Redesigning an antibody Fv against a bacterial SCP2 domain-containing protein

The target was an SCP2 domain-containing protein from bacteria, possibly one domain of a longer chain. SCP2 domains are best known for binding lipids. Every structure and every binding verdict below was predicted by computer; none was measured.

Target sequence: MTAQQIFQEKITERLKERADKILAINSIYEFKVTGEASGDSIWTLDLTQPGGKISQGSGGQAKCTVTISVNDLSDIVEKKLNPQMAFMSGKLKVVGDMGLALKLGNIL

The binder was an antibody Fv, with a heavy chain (HC) and a light chain (LC), each numbered sequentially from its first residue.

Starting design: VH: EVQLVESGGGVVQPGRSLRLSCAASGFTFSEYNMHWVRQAPGKGPEWVAVISFDGSATHSADSVKGRFTISRDNSFNTLYLQMNSLGPEDTAVYYCARLELLKSRGGKRFFRLFWGQGTLVTVSS VL: QSVLTQPPSVSGAPGQRVTISCTGSSSNIGSKPVVHWYQQLPGRAPKLLIFDNNKRPSGVPDRFSGSKSGTSASLAITGLQTEDEAYYYCQSYDDRLASMVFGGGTKVTVL

Here is the predicted structure of the unmutated complex.
């Protein structure tokens, strides 16, 4: 899958399924997706709004920045890789608030 | 071939400090998040702390927050746990741990904790 | 106290089935994180027995099985053997605590 498909289709659907948990996180994430032939992309996941908001690019206000390859991210959304364990193993490379990174299992 | 060797445990009085070390070999240490997990005698394991691969981010259990500090030195492939203000409730075997990524027959990836042998910390009054 | 609740012991004769419960809450097992199970022999670190609720790593016999429902998980051992005498721990993740959480352990005794 491409990064755009993952964020706009899979993660968007997941946010709708888990709206109550998403709002409880009440924070902003930034994802850097690597390993695509078109180059790396940046995605902002704003969970301070009901239902969450996904946008392309950096807003500069994320409390948690995550770097992950498109292949690993595809495996997460296809349920081949457990997202909480991907975080705990370091496949999701984290800068910033580690506690927020631990909550990504509710989104992915 | 992956090895994690903990050291620095011992018997200490309440209120004192200890620093645990974990020497890592057989893998590229700087590519993995690292963990401390402890197990009190006769009880289940308790996760203590995690540090990101580059040391830039850490998180600790509430039971040790403010007293314990996880750190790493990637130049020496070593993980540390600084334990301050120790009390009897901190008595446990302390394990250095890494998550291993494995693959099942169905192509699904899963994780297991790879644990060292542990080092015993006894806080005795 | 352990975040996940397990019975302190269960026992069975060789060949019997035993089950071990693991009771959590809406902030852990009930919030869709997976459950793993570990076997711990005396003097050893725990070893992974069941992952992702019900999956077995290579080398784990099929007499070990796991399940998850609601806020609880269960490990079943069928055809109980003397080498199954060990401590068993469930493990999950708690969203509120932002941490790995474990059960207090269950000793399986083979009569």
């Amino acid at each position: 899958m491409t990064a755009q498909q993952i964020f706009q289709e899979k993660i968007t659907e997941r946010l709708k399924e888990r709206a109550d948990k998403i709002l409880a996180i009440n924070s902003i994430y930034e994802f850097k997706v690597t390993g695509e032939a078109s180059g790396d992309s940046i995605w902002t996941l704003d969970l301070t709004q009901p239902g969450g908001k996904i946008s392309q690019g950096s807003g500069g206000q994320a409390k948690c920045t995550v770097t992950i390859s498109v292949n690993d991210l595809s495996d997460i959304v296809e349920k081949k890789l457990n997202p909480q364990m991907a975080f705990m193993s370091g496949k999701l490379k984290v800068v910033g608030d580690m506690g927020l990174a631990l909550k990504l299992g509710n989104i992915l | 071939e992956v090895q994690l060797v903990e050291s620095g445990g011992g018997v200490v009085q309440p209120g004192r400090s200890l620093r645990l070390s974990c020497a890592a070999s057989g893998f590229t240490f700087s590519e993995y998040n690292m963990h401390w997990v402890r197990q009190a005698p006769g009880k289940g394991p308790e996760w203590v702390a995690v540090i990101s691969f580059d040391g830039s981010a850490t998180h600790s259990a509430d039971s040790v927050k403010g007293r314990f500090t996880i750190s790493r030195d990637n130049s020496f492939n070593t993980l540390y746990l600084q334990m301050n203000s120790l009390g009897p409730e901190d008595t446990a075997v302390y394990y250095c741990a890494r998550l291993e990524l494995l693959k099942s027959r169905g192509g699904k990836r899963f994780f297991r904790l790879f644990w060292g042998q542990g080092t015993l910390v006894t806080v005795s009054s | 106290q352990s975040v996940l609740t397990q019975p302190p012991s269960v026992s069975g004769a060789p060949g019997q089935r035993v089950t071990i419960s693991c009771t959590g809450s809406s902030s852990n097992i009930g919030s869709k994180p997976v459950v793993h199970w570990y076997q711990q022999l005396p003097g050893r670190a725990p070893k992974l027995l069941i992952f992702d609720n019900n999956k077995r790593p290579s080398g784990v016999p099929d007499r070990f099985s796991g399940s998850k429902s609601g806020t609880s998980a269960s490990l079943a051992i069928t055809g109980l053997q003397t080498e199954d005498e060990a401590y068993y721990y469930c493990q999950s993740y708690d969203d509120r605590l932002a941490s790995m959480v474990f059960g207090g352990g269950t000793k399986v005794t083979v009569l």

In the starting model, the antibody sat on a largely greasy patch of the target with a charged rim. At its center was the helical stretch Gln84 to Ser89, rich in methionine. HC Asn33 hydrogen-bonded to the backbone of target Phe87, HC His35 did the same at Met88, and HC Leu99 and HC Phe111 packed nearby. On one side, HC Arg109 formed a salt bridge with target Asp72 and Asp75. On the other, HC Phe53 lay against Lys93, while HC Ala57, HC His59 and LC Ala98 met the helix containing Met98 and Leu102. LC Tyr93 rested on Gln84 and Met85. Each mutant below is compared with the parent, meaning the best design so far.

1. The first mutant was HC Ser56Arg + HC Phe111Arg. In the parent, HC Ser56 only grazed target Val94 and Val95, whereas HC Phe111 packed against Leu81, Met85 and Ser89. The pair of changes is expected to reduce affinity, so the parent was kept. Neither arginine had a reliably modelled position, so no new contacts can be described. A likely factor is that a long, charged side chain suits Leu81 and Met85 poorly, though the two changes were not tested apart.

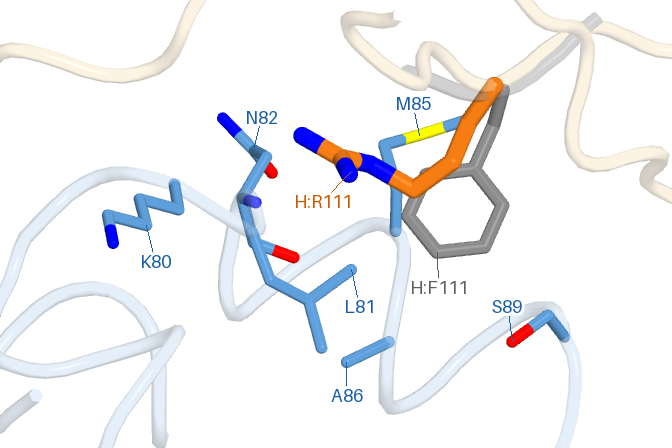
HC Phe111Arg laid onto the earlier design's pose, with the old side chain in gray, the new one in orange and target residues Leu81, Met85 and Ser89 among those in blue. In every panel, a dashed line is a polar contact in that particular model; the text follows the consensus of the predictions, so the two can differ.

2. HC Arg109Ile changed the residue that made the salt bridge with target Asp72 and Asp75. The arginine also shared a backbone-to-backbone hydrogen bond with Lys80 and packed on Leu81. The mutant ranked about level with the parent, which was retained. The pose shifted, and the isoleucine packed on Asp75, Lys80 and Leu81. Its greasy contact may have made up for the lost charge pairing.

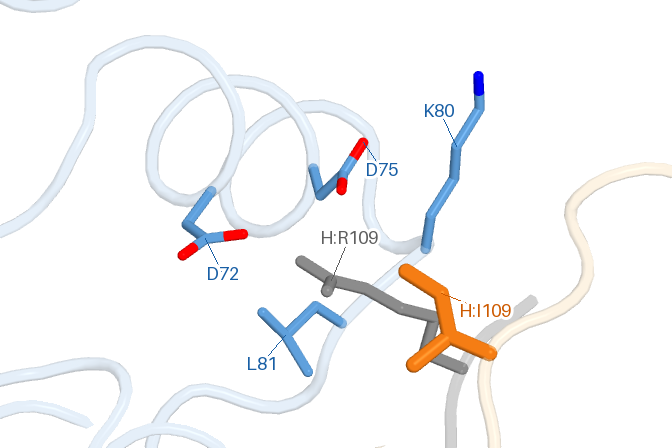
HC Arg109Ile beside target Asp72, Asp75, Lys80 and Leu81.

3. HC Arg109Gly placed the smallest residue at the same position, where the parent's arginine had the contacts just described. This mutant ranked lower, and the parent stayed in place. The glycine's placement was not modelled with confidence. Glycine has no side chain with which to replace either the arginine's charge or its packing, which probably explains the predicted loss.

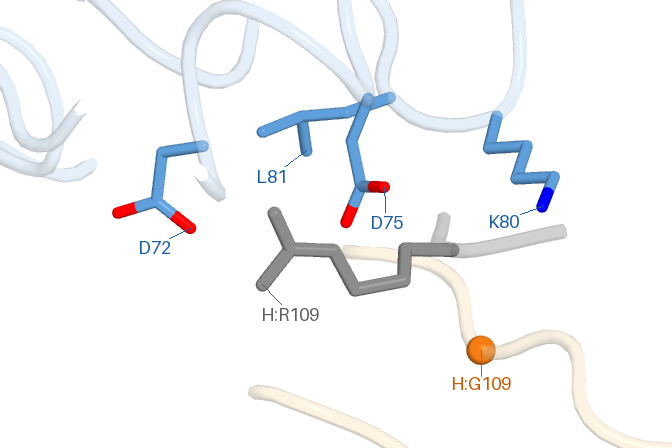
HC Arg109Gly laid onto the earlier design's pose, near target Asp72, Asp75, Lys80 and Leu81.

4. Next came HC Arg109Ser + HC Phe111Tyr + LC Tyr93Met. The parent's HC Arg109 bridged the two aspartates, HC Phe111 packed on Leu81, Met85 and Ser89, and LC Tyr93 packed on Gln84 and Met85. The triple mutant was predicted to bind about as well as the parent, and was not carried forward. HC Ser109 kept only the backbone hydrogen bond with Lys80, HC Tyr111 kept only Met85, and LC Met93 packed on Gln84 and Met88. The contacts do not show why these losses cost so little, and changes made together could mask one another.

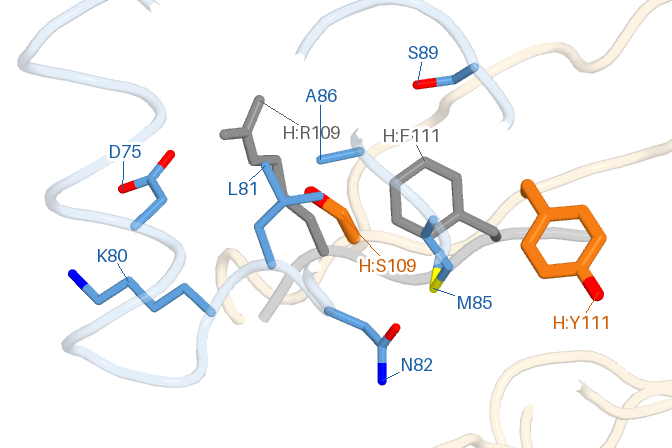
HC Arg109Ser and HC Phe111Tyr, with target Asp75, Lys80, Leu81, Met85 and Ser89 among the residues drawn.

5. HC Asn33Gly altered a residue at the center of the site. The parent's asparagine hydrogen-bonded to the backbone of target Phe87 and packed on Ser89 and Gly90. The change is expected to reduce affinity, so the parent remained. No dependable position was modelled for the glycine. With no side chain, however, it cannot make the asparagine's hydrogen bond to Phe87, which is the probable reason.

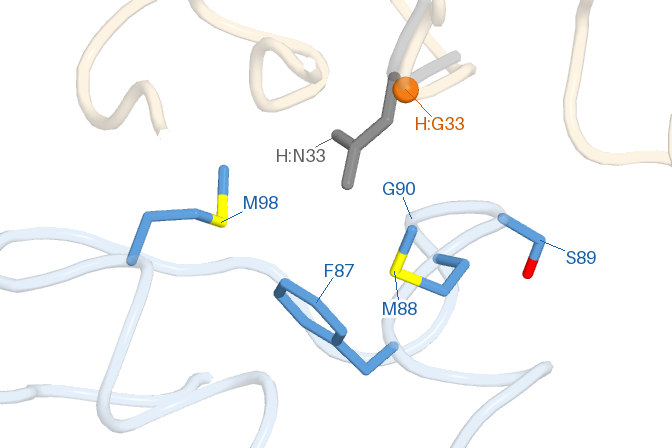
HC Asn33Gly laid onto the earlier design's pose, near target Phe87, Met88, Ser89 and Gly90.

6. HC Ala57Leu + HC Phe111Tyr + LC Ala98Phe enlarged two small residues and added a hydroxyl to a third. In the parent, HC Ala57 packed on target Met98, LC Ala98 on Leu102, and HC Phe111 on Leu81, Met85 and Ser89. This mutant ranked higher and became the new parent. HC Leu57 reached Val94 as well as Met98, LC Phe98 packed on Leu102, and HC Tyr111 packed on Met85. The backbone of HC Glu31 also gained a hydrogen bond to Lys93. Larger greasy side chains probably suited the valine, methionine and leucine here, but the trial does not divide the credit.

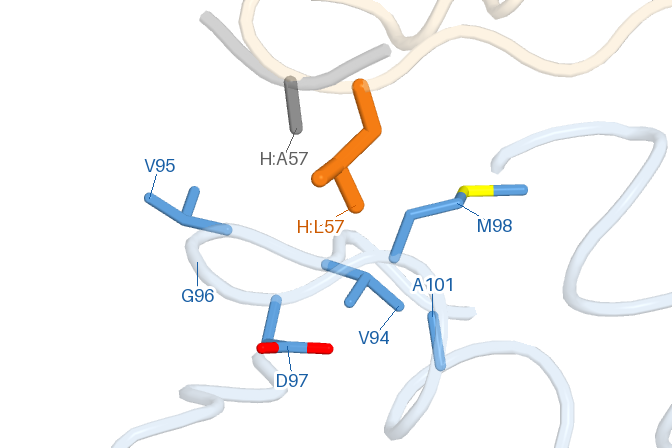
HC Ala57Leu beside target Val94, Met98 and their neighbors.

7. LC Pro33Glu was a single change at a position where the parent's proline made no steady contact with the target. It is expected to enhance affinity by a wide margin, and it became the parent. The glutamate hydrogen-bonded to target Asn82. Elsewhere, HC Asn33 gained a backbone-to-backbone hydrogen bond with Ser89 and packed on Met88, as did HC Val50, while HC Leu101 lost its packing on Leu81, Ser89 and Lys91. A polar side chain facing a polar asparagine plausibly helped, although the wider rearrangement may have contributed too.

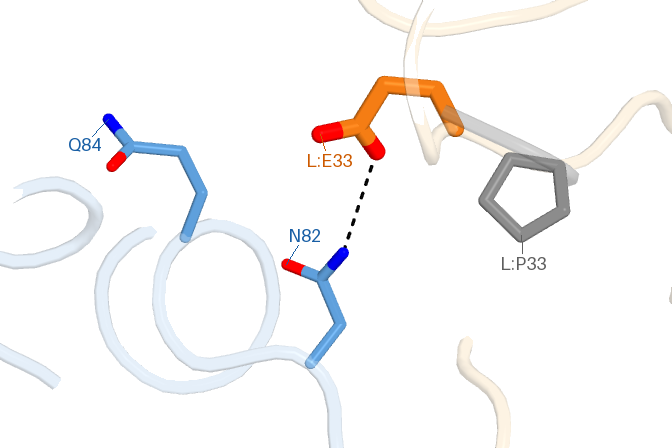
LC Pro33Glu near target Asn82 and Gln84, with the old binder laid onto the new pose.

8. HC Arg109Asn + LC Phe98Tyr was tried next. The parent's HC Arg109 held its salt bridge with target Asp72 and Asp75, its backbone hydrogen bond with Lys80 and its packing on Leu81, with the like charge of Lys91 close by. LC Phe98 packed on Leu102. The double mutant ranked far lower and was dropped. HC Asn109 hydrogen-bonded to the backbone of Lys80 but lost the salt bridge, LC Tyr98 still packed on Leu102, and HC Leu57 lost contact with Val95. The missing charge pair may matter, yet isoleucine at 109 had ranked level in the starting design, so the cause remains open.

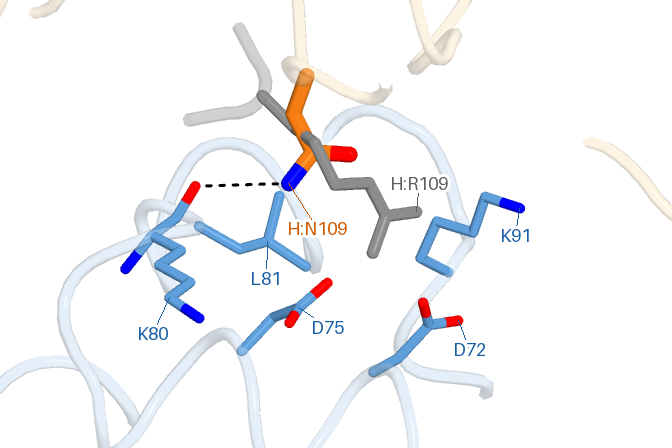
HC Arg109Asn beside target Asp72, Asp75, Lys80, Leu81 and Lys91.

9. HC Tyr111Phe + LC Tyr93Phe removed two hydroxyls. In the parent, HC Tyr111 packed on target Leu81, Met85, Ala86 and Ser89 and hydrogen-bonded to Ser89, while LC Tyr93 packed on Gln84 and Met85. The pair ranked higher and was carried forward as the parent. HC Phe111 gave up the hydrogen bond but packed on Leu81, Met85, Ser89 and Lys91. LC Phe93 added Met88 to its contacts, and LC Phe98 now also packed on Gln84, Phe87 and Met88. Less polar rings probably suited this methionine-rich surface, with the two changes sharing any credit.

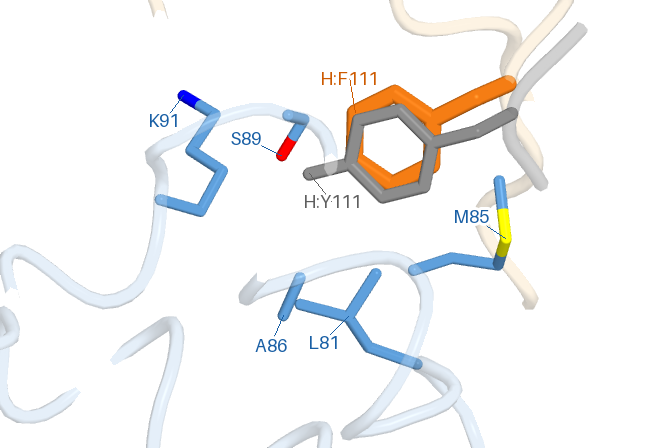
HC Tyr111Phe beside target Leu81, Met85, Ala86, Ser89 and Lys91.

10. HC Phe53His + HC Gly106Asp followed. The parent's HC Phe53 packed on target Lys93 and Val95, and HC Gly106 made only slight contact with Lys80. Together the changes are expected to reduce affinity sharply, and the parent was kept. HC His53 held on to Lys93 but lost Val95, and HC Asp106 made no steady contact. Histidine is smaller and more polar than phenylalanine, so it probably suits the valine less well, though the aspartate's share is unknown.

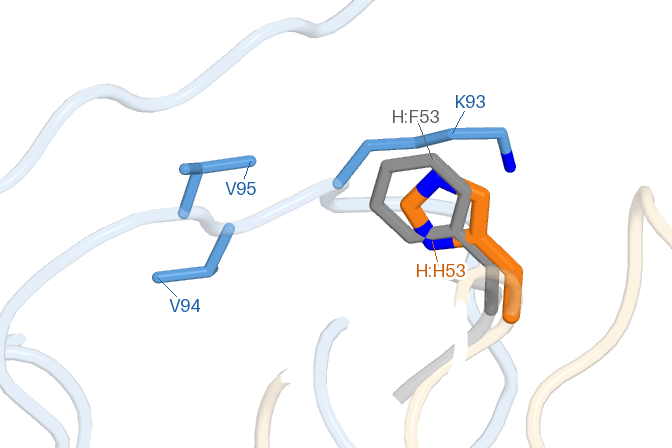
HC Phe53His beside target Lys93, Val94 and Val95.

11. HC Ser52Gly + HC Phe111Trp paired a peripheral change with a central one. The parent's HC Ser52 just grazed target Val94, whereas HC Phe111 packed on Leu81, Met85, Ser89 and Lys91. This mutant ranked lower, leaving the parent unchanged. HC Trp111 packed only on Met85, and HC Gly52 had no steady contact. The bulkier tryptophan may have fitted less well than phenylalanine, but the pairing leaves that unproven.

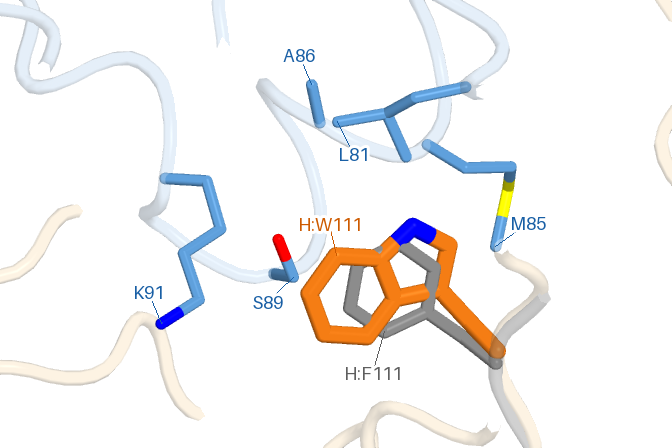
HC Phe111Trp beside target Leu81, Met85, Ala86, Ser89 and Lys91.

12. HC Lys108Leu + HC Arg109Lys + LC Phe98Leu came next. In the parent, HC Lys108 lightly touched target Lys79 and Lys80, HC Arg109 had its salt bridge, backbone hydrogen bond and packing, and LC Phe98 packed on Gln84, Phe87, Met88 and Leu102. The triple mutant was predicted to be much weaker and was set aside. HC Lys109 preserved the salt bridge with Asp72 and Asp75 but lost the arginine's other contacts, HC Leu108 merely grazed Lys80, and LC Leu98 kept only Leu102. Losing the broad aromatic ring at LC 98 probably contributed, to an extent this trial cannot show.

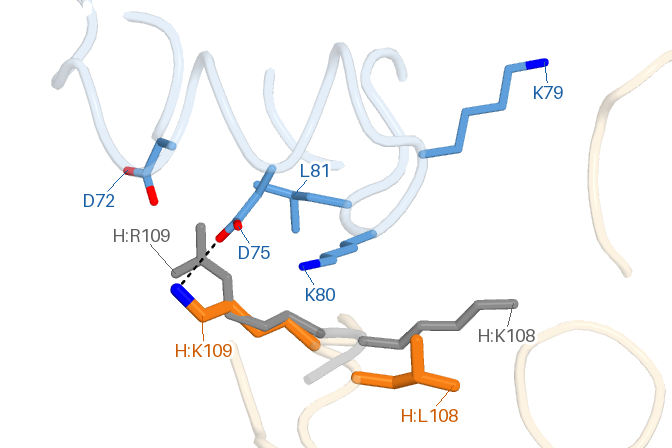
HC Arg109Lys and HC Lys108Leu near target Asp72, Asp75, Lys79, Lys80 and Leu81.

13. HC Thr58Asp + LC Phe93Ile + LC Phe98Ser replaced both light-chain phenylalanines. The parent's LC Phe93 packed on target Gln84, Met85 and Met88, LC Phe98 on Gln84, Phe87, Met88 and Leu102, and HC Thr58 lightly touched Met98. The mutant ranked far lower, and the parent held its place. LC Ile93 packed only on Met85, LC Ser98 made just slight contacts, and HC Asp58 still grazed Met98. The loss of two aromatic rings from a greasy surface is the likeliest explanation, without separating one from the other.

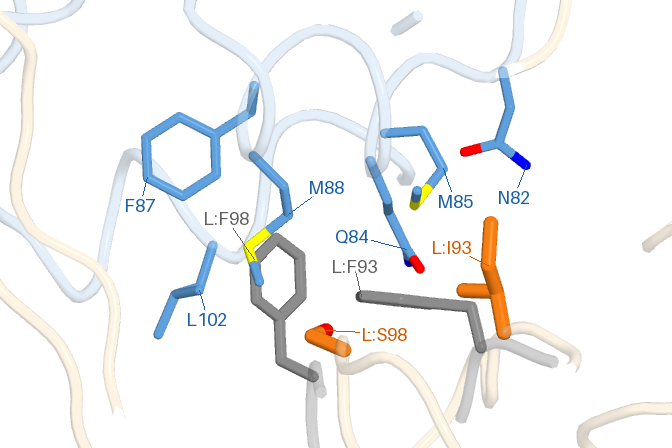
LC Phe98Ser and LC Phe93Ile near target Gln84, Met85, Phe87, Met88 and Leu102.

14. LC Lys32Leu changed a lysine that lightly touched target Asn82 and Gln84. On its own, the change is expected to reduce affinity, and the parent was not replaced. The leucine made no steady contact, and a new contact between HC Phe111 and Ala86 did not offset the predicted loss. A greasy side chain has little to offer a polar asparagine and glutamine, which may be why.

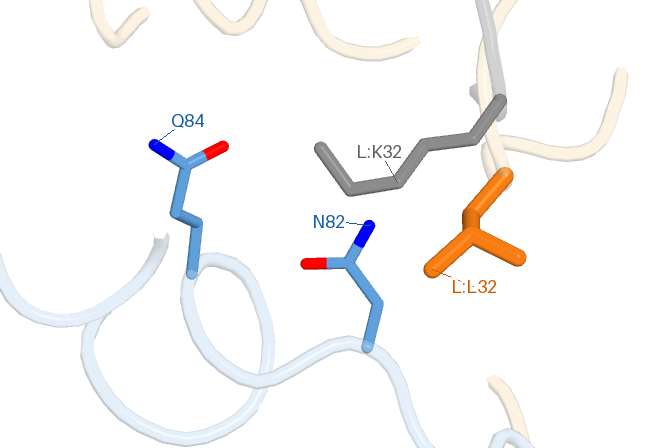
LC Lys32Leu near target Asn82 and Gln84.

The best design overall was therefore the mutant from trial 9, which ranked far above the starting design. It differs from the start by HC Ala57Leu, LC Pro33Glu, LC Tyr93Phe and LC Ala98Phe; HC 111 went to tyrosine and back to phenylalanine.

Best design: VH: EVQLVESGGGVVQPGRSLRLSCAASGFTFSEYNMHWVRQAPGKGPEWVAVISFDGSLTHSADSVKGRFTISRDNSFNTLYLQMNSLGPEDTAVYYCARLELLKSRGGKRFFRLFWGQGTLVTVSS VL: QSVLTQPPSVSGAPGQRVTISCTGSSSNIGSKEVVHWYQQLPGRAPKLLIFDNNKRPSGVPDRFSGSKSGTSASLAITGLQTEDEAYYYCQSFDDRLFSMVFGGGTKVTVL

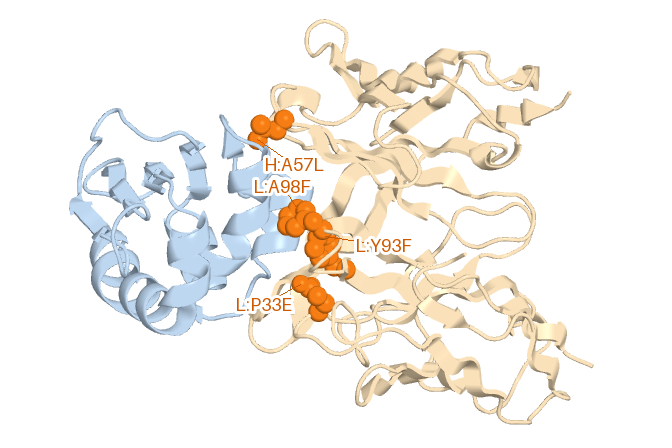
The whole final complex, with the target in pale blue, the binder in pale orange and the side chains that differ from the start as orange spheres.

What this target appears to want is a greasy, aromatic center with polar groups at selected points. The predictions favor phenylalanine at LC 93 and LC 98, over the methionines and Leu102, and at HC 111, against Leu81 and Met85. Tyrosine at HC 111 also appeared in designs that ranked level or higher, while arginine and tryptophan there came only in mutants that ranked lower, each with a second change. Leucine at HC 57 and phenylalanine at HC 53 fit the valines beside them, though neither was isolated.

The clearest evidence comes from single changes. Glutamate at LC 33, facing Asn82, was strongly favored; asparagine at HC 33 and lysine at LC 32 are worth keeping. At HC 109, arginine is the safest choice opposite Asp72 and Asp75, and glycine is best avoided. The salt bridge alone does not settle the ranking, however: isoleucine ranked level without it, and a mutant with lysine ranked far lower despite keeping it. The predictions advise most against shrinking the light-chain aromatics or putting charge into the greasy center.